A methionine on a loop, next to a hydrophobic stretch of helix, marks the binding site on this target, 3-isopropylmalate dehydratase from Verrucomicrobiota (possibly a single domain of it). The binder is a helical miniprotein of 69 residues. All structures here are computed, so every effect on binding is a prediction too.

Target: MTKSVFTGPVYVVRDNIDTDQIISAQYLNLVPTIAEEYEKLGSYALDGLPKSLYATRYIKDGQLDSEYPIVVAGKNFGCGSSREHAPIAMGSANCEIVLAESFARIFFRNCVATGELYPCECADRLCDILKTGDVVTVDLDKASVTVPATGKVYQFKPLGDVRPVVDAGGLFNFARNSGMIAAQK

Starting binder: ESEEEIEERFRSDFRRLLDRLEEGLTSEEAKEDIKNLLDKFKPYVKSEENLKTLQELIEKLVDVFLESN

Predicted starting complex, target first:
């Protein structure tokens, strides 16, 4: 059964986080279907964020992944060049959900295509409300974010028709897991 | 051809479809691209019923993406 409820600390970023900040172009030669290269991509997720604005890093020095399964962002998350490596790097770093005020179109599409994380659009500006380290519970079926410390609940746009593809880990995985493709590992 | 090689070709072809959607494909152009994609992967699909299901899923995803343009 695919997980629909996620609880954990958030990592909060602001507006216009571009694909270079998410994953530097120098790592685009890594092949995500190779396990060691996938892990390496994850170790660089959000490494391009300016340290003057983000003193708390998404990934601690010496670690390969993040303690933050949920990223909270402002407007236009994932802007810039089309990079499927961006959601892949975040997914490899243990990101399960991005809650953003809005997504760049191509980042949203790449999230669905790769199935690495759930791109959840929330009209409330959560990046002004939450701080890095705050614990929230995200319920994909109810399309809600609950802040247990305050009891407040926020609604996000349900994923609708893209949900099954992300649940499966992307379109190819959906076809394989459903038994549609003959080859199996 | 390994499963990894099949997956990489599928990802590459689907990424090309996404790039063309960003460039402004019409609904009719997108349907032709989906047909071409499915024709290439037909040999790996176990049955005609599964092929139809996969086609319907891809068409639904493309419709969602076109509405976001």
């Amino acid at each position: 059964m695919t997980k629909s409820v996620f609880t954990g600390p958030v990592y909060v970023v602001r507006d216009n986080i571009d694909t270079d900040q998410i994953i530097s172009a120098q790592y685009l030669n890594l092949v995500p279907t190779i396990a060691e290269e996938y892990e390496k991509l994850g170790s660089y997720a959000l490494d391009g964020l300016p340290k003057s604005l983000y003193a708390t890093r998404y990934i601690k020095d010496g670690q390969l992944d993040s303690e933050y399964p949920i990223v909270v962002a402002g407007k236009n998350f994932g802007c810039g060049s089309s990079r499927e490596h961006a959601p892949i790097a975040m997914g490899s770093a243990n990101c399960e959900i991005v809650l953003a005020e809005s997504f760049a179109r191509i980042f949203f599409r790449n999230c669905v295509a790769t199935g690495e994380l759930y791109p959840c659009e929330c009209a409330d500006r959560l990046c002004d409300i939450l701080k890095t380290g705050d614990v929230v519970t995200v319920d994909l079926d109810k399309a809600s974010v609950t802040v247990p410390a305050t009891g407040k609940v926020y609604q996000f746009k349900p994923l609708g028709d893209v949900r099954p593809v992300v649940d499966a880990g992307g379109l190819f995985n959906f076809a394989r897991n459903s038994g549609m493709i003959a080859a199996q590992k | 051809e390994s499963e990894e090689e099949i997956e990489e070709r599928f990802r590459s072809d689907f990424r090309r479809l996404l790039d063309r959607l960003e460039e402004g494909l019409t609904s009719e152009e997108a349907k032709e691209d989906i047909k071409n994609l499915l024709d290439k992967f037909k040999p790996y699909v176990k049955s005609e019923e599964n092929l139809k299901t996969l086609q319907e899923l891809i068409e639904k995803l493309v419709d969602v993406f076109l509405e976001s343009n």

## Step 1: R11Q/N50A

Is my colleague right that R11Q/N50A binds more poorly than the starting design? No, it is predicted to bind more strongly, and becomes the running best. In helix 1, Q11 only grazes target E84, as the arginine did. In helix 3, A50 still rests against target M180. A small nonpolar group may suit that methionine, but neither edit is tested alone.

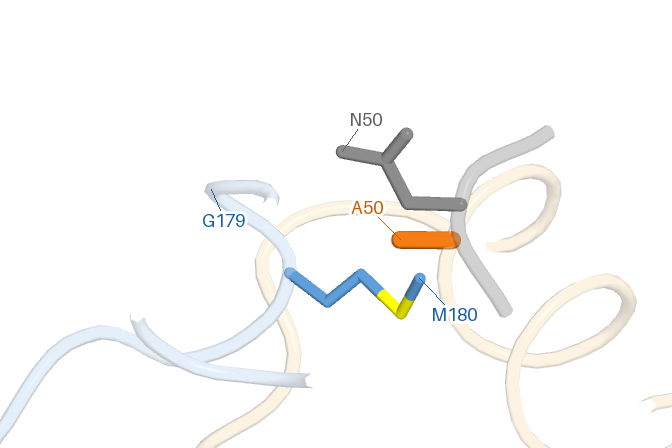
N50A beside target G179 and M180, with the old side chain gray, the new one orange and target residues blue. Here and below, any dashes link polar atoms that lie close in one sampled model; a bond that most other predictions lack is treated as absent in the text.

## Step 2: E22D

Could you say whether E22D is favourable? It is predicted to be neutral, and is not kept. Binder E22, in helix 1, forms salt bridges with target R105 and R109. The shorter aspartate reaches only R105, at no apparent cost.

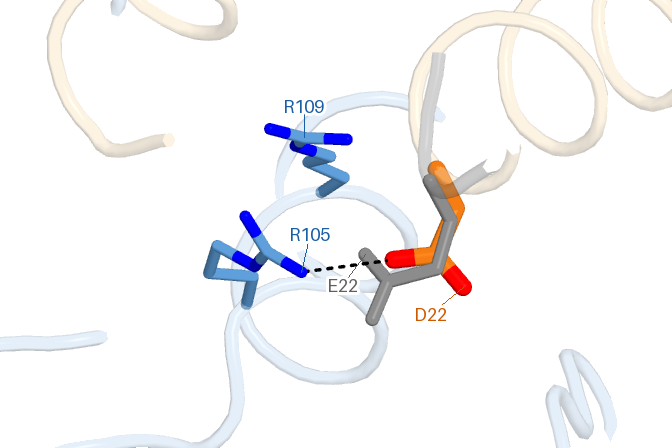
E22D with target R105 and R109.

## Step 3: E1Q/A50R

Would E1Q/A50R make the complex more or less stable? Far less stable in the model, so it is dropped. No reliable pose emerges. Binder E1 hardly meets the target, whereas A50 lies against target M180, so a long, charged arginine there is the likelier cause.

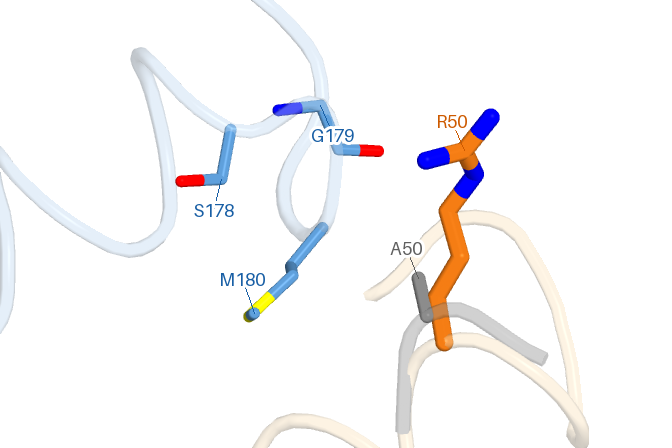
A50R near target S178, G179 and M180.

## Step 4: I6V/L61F

Does I6V/L61F improve binding? No, predicted binding is much worse, and the binder cannot be placed with confidence. In the running best, I6 leans on target F172, while L61 in helix 3 nestles among target V162, V165 and L171. Valine may fall short, or phenylalanine may crowd its neighbours.

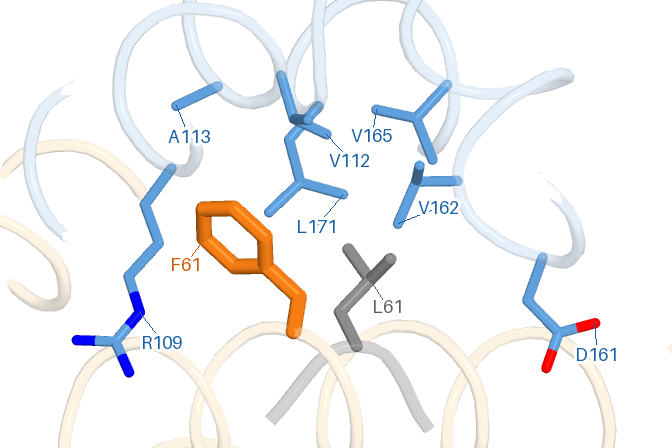
L61F among target V162, V165 and L171.

## Step 5: K46V/N69Q

Does K46V/N69Q weaken binding, as my colleague thinks? No, it is expected to strengthen it, and both edits carry forward. Loop residue V46 keeps the lysine's backbone hydrogen bond to target M180 and trades contact with G179 for I181, a plausible hydrophobic gain. At the binder's end, Q69 gives up the asparagine's hydrogen bonds to target R105 and R109.

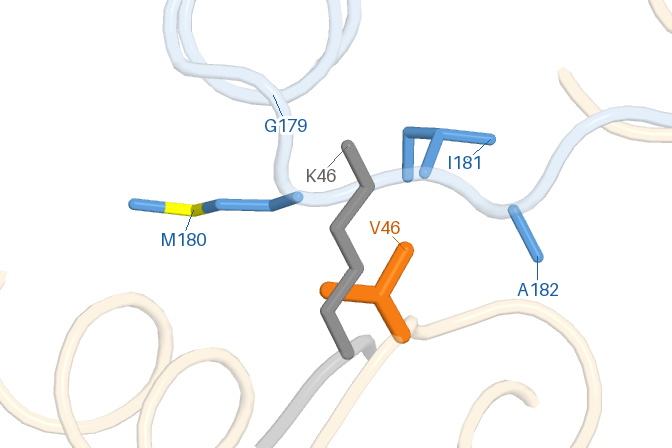
K46V along target G179, M180, I181 and A182.

## Step 6: K60R/L61Y

Is K60R/L61Y a favourable change? No, the prediction is strongly unfavourable, with no dependable pose. Binder K60 had paired with target D161, as arginine could in principle. Suspicion therefore falls on another bulky ring in L61's hydrophobic niche.

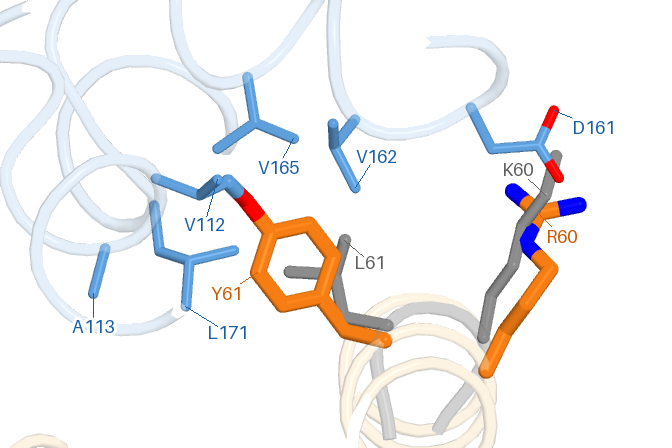
K60R/L61Y near target D161, V162, V165 and L171.

## Step 7: E22D

If E22D goes into the present running best, how stable is the complex? More stable, by prediction, and the edit stays. D22 again holds target R105 and lets go of R109, while binder F65 gains contact with target F108. The contacts do not clearly explain the difference from step 2.

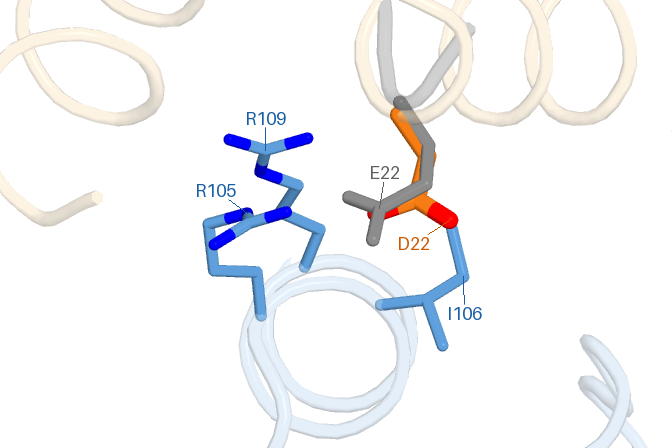
E22D with target R105, I106 and R109.

## Step 8: E4K

Does E4K help? No, predicted binding stays about the same, so it is left out. Binder E4, early in helix 1, has no lasting target contact, and lysine merely brushes target T33.

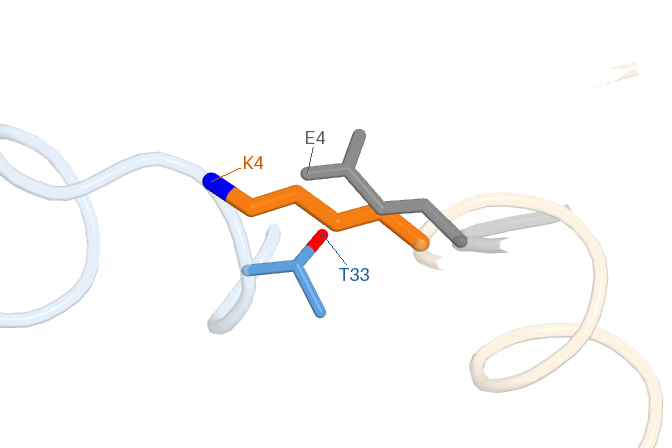
E4K beside target T33.

## Step 9: E7D

Is it true that E7D binds more poorly than the running best? Yes, far more poorly in the prediction, which finds no trustworthy pose. Binder E7, in helix 1, lies against target F172 and forms a salt bridge with R176. Aspartate keeps the charge but is one carbon shorter, so reach probably matters.

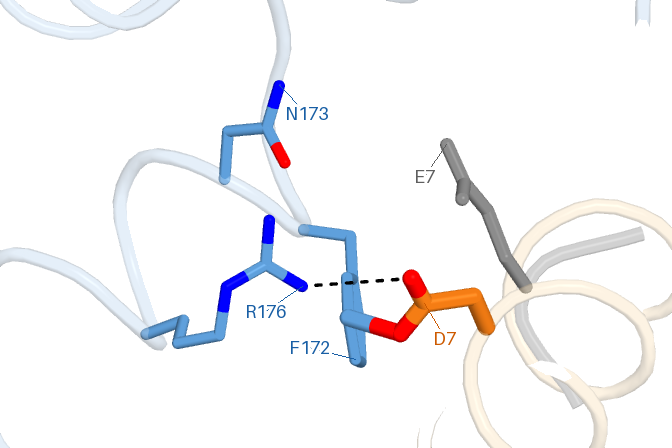
E7D near target F172, N173 and R176.

## Step 10: E3F/E7D

Would you call E3F/E7D favourable? No, it is computed to be very unfavourable. F3 spreads over target R176, A182, A183 and Q184, and D7 still touches F172. Both original glutamates formed salt bridges with R176, however, and the new packing apparently cannot replace them.

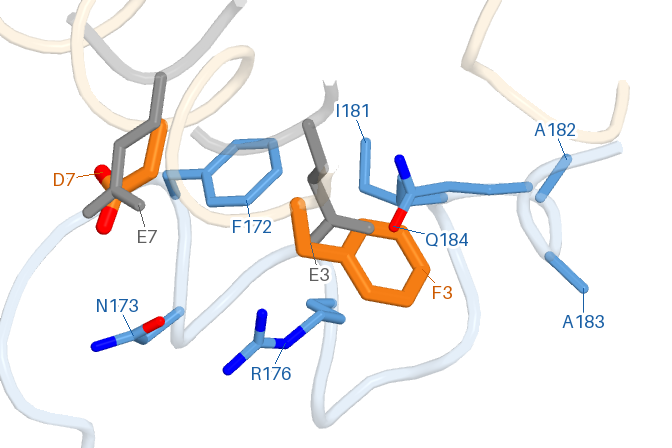
E3F/E7D around target F172, R176 and A182 to Q184.

## Step 11: F14Y/E32R/L57Y

With F14Y/E32R/L57Y, is the complex more or less stable? Much less stable, as modelled, and the edits are set aside. Y14 in helix 1 retains target A113 and L171. Y57 in helix 3 leaves L171 and hydrogen-bonds to the target's D161 backbone. Position 32 in helix 2 has no stable target contact either way. Binder I6 loses target Q184 and binder D19 loses S82, but no single cause stands out.

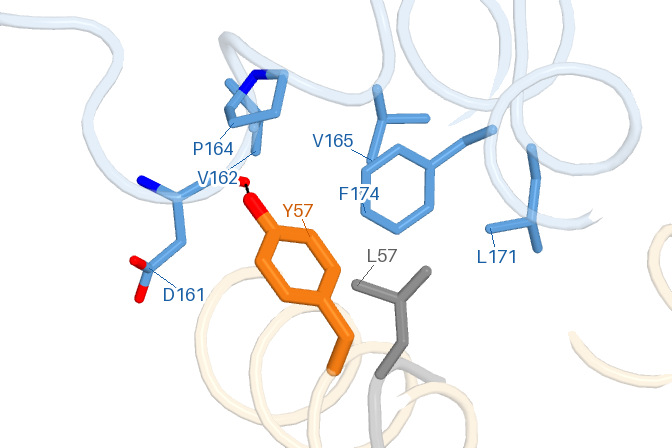
L57Y among target D161, V165, L171 and F174.

## Step 12: D19Y/V46L

Does D19Y/V46L bind better? No, it is predicted to bind far worse. L46 keeps valine's contacts, but Y19 in helix 1 forfeits aspartate's hydrogen bond to target S82. Binder E7 also loses its salt bridge with target R176, and binder E8 sits near the like-charged target E84. These polar changes may explain the drop.

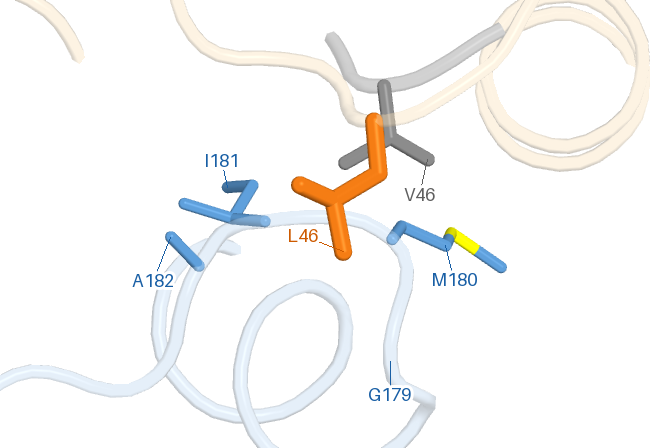
V46L along target M180, I181 and A182.

## Step 13: V46K/L57I/L61V

My colleague expects V46K/L57I/L61V to bind more poorly; is that so? Yes, by a wide predicted margin. K46 touches only target G179, without the backbone bond to M180. I57 loses target V165 and L171, and V61 loses V165. These branched replacements probably leave the hydrophobic patch underfilled.

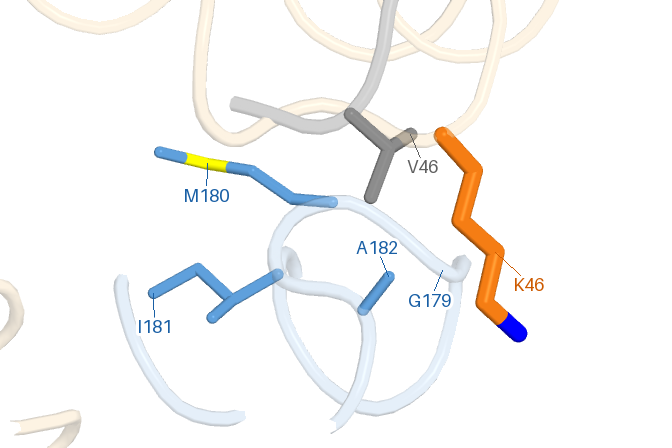
V46K beside target G179 to A182.

## Step 14: R15F

Could you say whether R15F is favourable? Yes, it is predicted to be, and it joins the running best. Binder R15, in helix 1, had a salt bridge with target E84. Phenylalanine instead lies across E84, A113 and T114, and binder Q11 gains hydrogen bonds to the target backbone at A113 and F172. Covering this surface seems worth more than the charge pair.

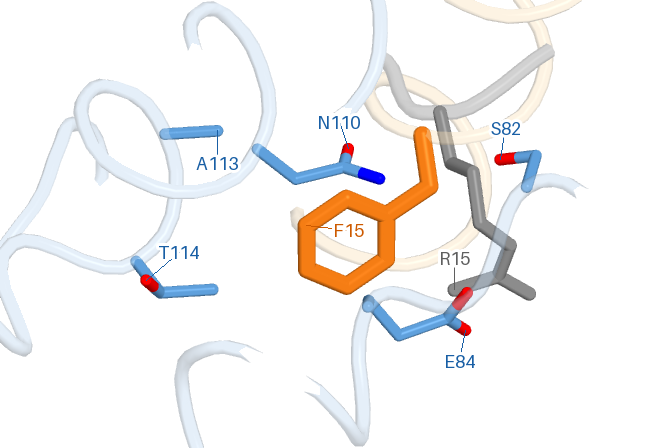
R15F with target E84, A113 and T114.

## Step 15: E4K/L66R

Would E4K/L66R stabilise the complex or destabilise it? The model finds it less stable, so neither edit stays. K4 now hydrogen-bonds to the target's T33 backbone, but binder Q11 loses its bond to target F172. R66 in helix 3, like the leucine, only skims target R109. Since E4K was neutral earlier, repulsion between these arginines is a possible cause.

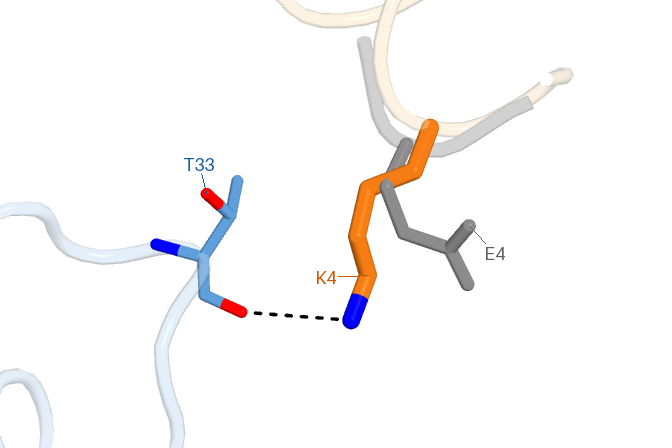
E4K against target T33.

## Step 16: F14Y/V45F/L57Y

Does F14Y/V45F/L57Y improve binding? Yes, predicted binding goes up, and all three carry forward. Loop residue F45 presses on target M180 and I181, where valine scarcely reached M180. Y14 keeps its contacts, Y57 again bonds to the target's D161 backbone, and binder D22 picks up target R109. Both tyrosines appeared in step 11, so the difference may lie in F45, the presence of F15 or the absence of E32R.

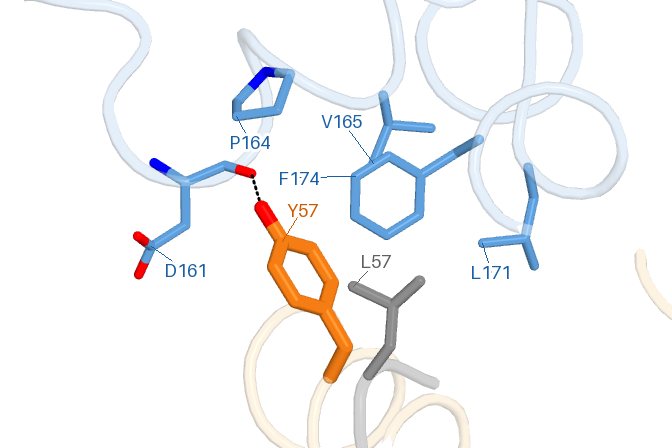
L57Y with target D161, V165 and F174.

## Step 17: F15R

Is my colleague right that F15R binds more poorly? Yes, the prediction agrees, and F15 stays. Arginine restores its salt bridge with target E84 but gives up A113 and T114. Binder R16 loses its own bridge to E84, and D22 loses target R109. This supports the reading of step 14.

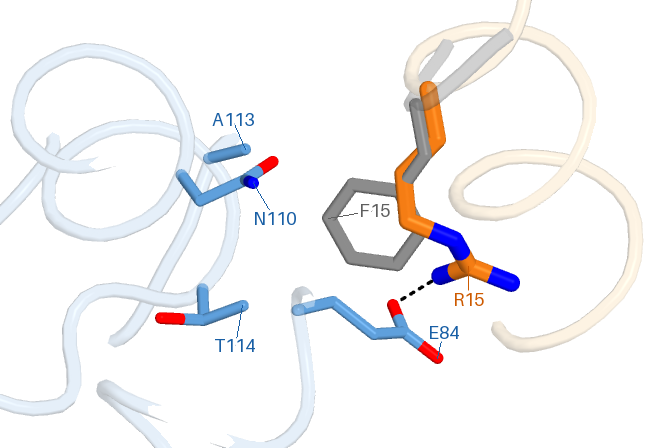
F15R with target E84, A113 and T114.

## What the target wants

The best design overall comes from step 16. It carries R11Q, F14Y, R15F, E22D, V45F, K46V, N50A, L57Y and N69Q, and is predicted to bind far better than the start, in a confidently modelled pose.

Final binder: ESEEEIEERFQSDYFRLLDRLDEGLTSEEAKEDIKNLLDKFKPYFVSEEALKTLQEYIEKLVDVFLESQ

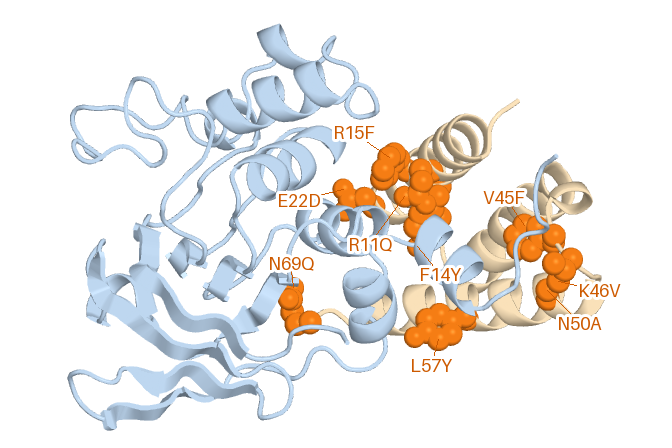
The final complex, with the target pale blue, the binder pale orange and side chains that differ from the start as orange spheres.

The predictions favour a hydrophobic centre: binder I6, F10, Y14, L54, Y57, I58 and L61 cover the target surface around V162, V165, L171, F172 and F174. They favour a ring at binder position 15, over target A113 and T114. Around target M180, they favour F45, V46 with its backbone hydrogen bond, and a small residue at 50, though these were introduced alongside other edits.

At the rim, they favour binder glutamates at 3 and 7 for target R176, and an acid at 22 for R105 and R109. Binder Q11 bonds to the target backbone, and D19 to target S82.

The clearest things to avoid are a shorter acid at binder position 7 and arginine at 15. Phenylalanine, tyrosine or valine at 61, arginine at 50 or 66, and tyrosine at 19 also look risky, although each is seen only in combination.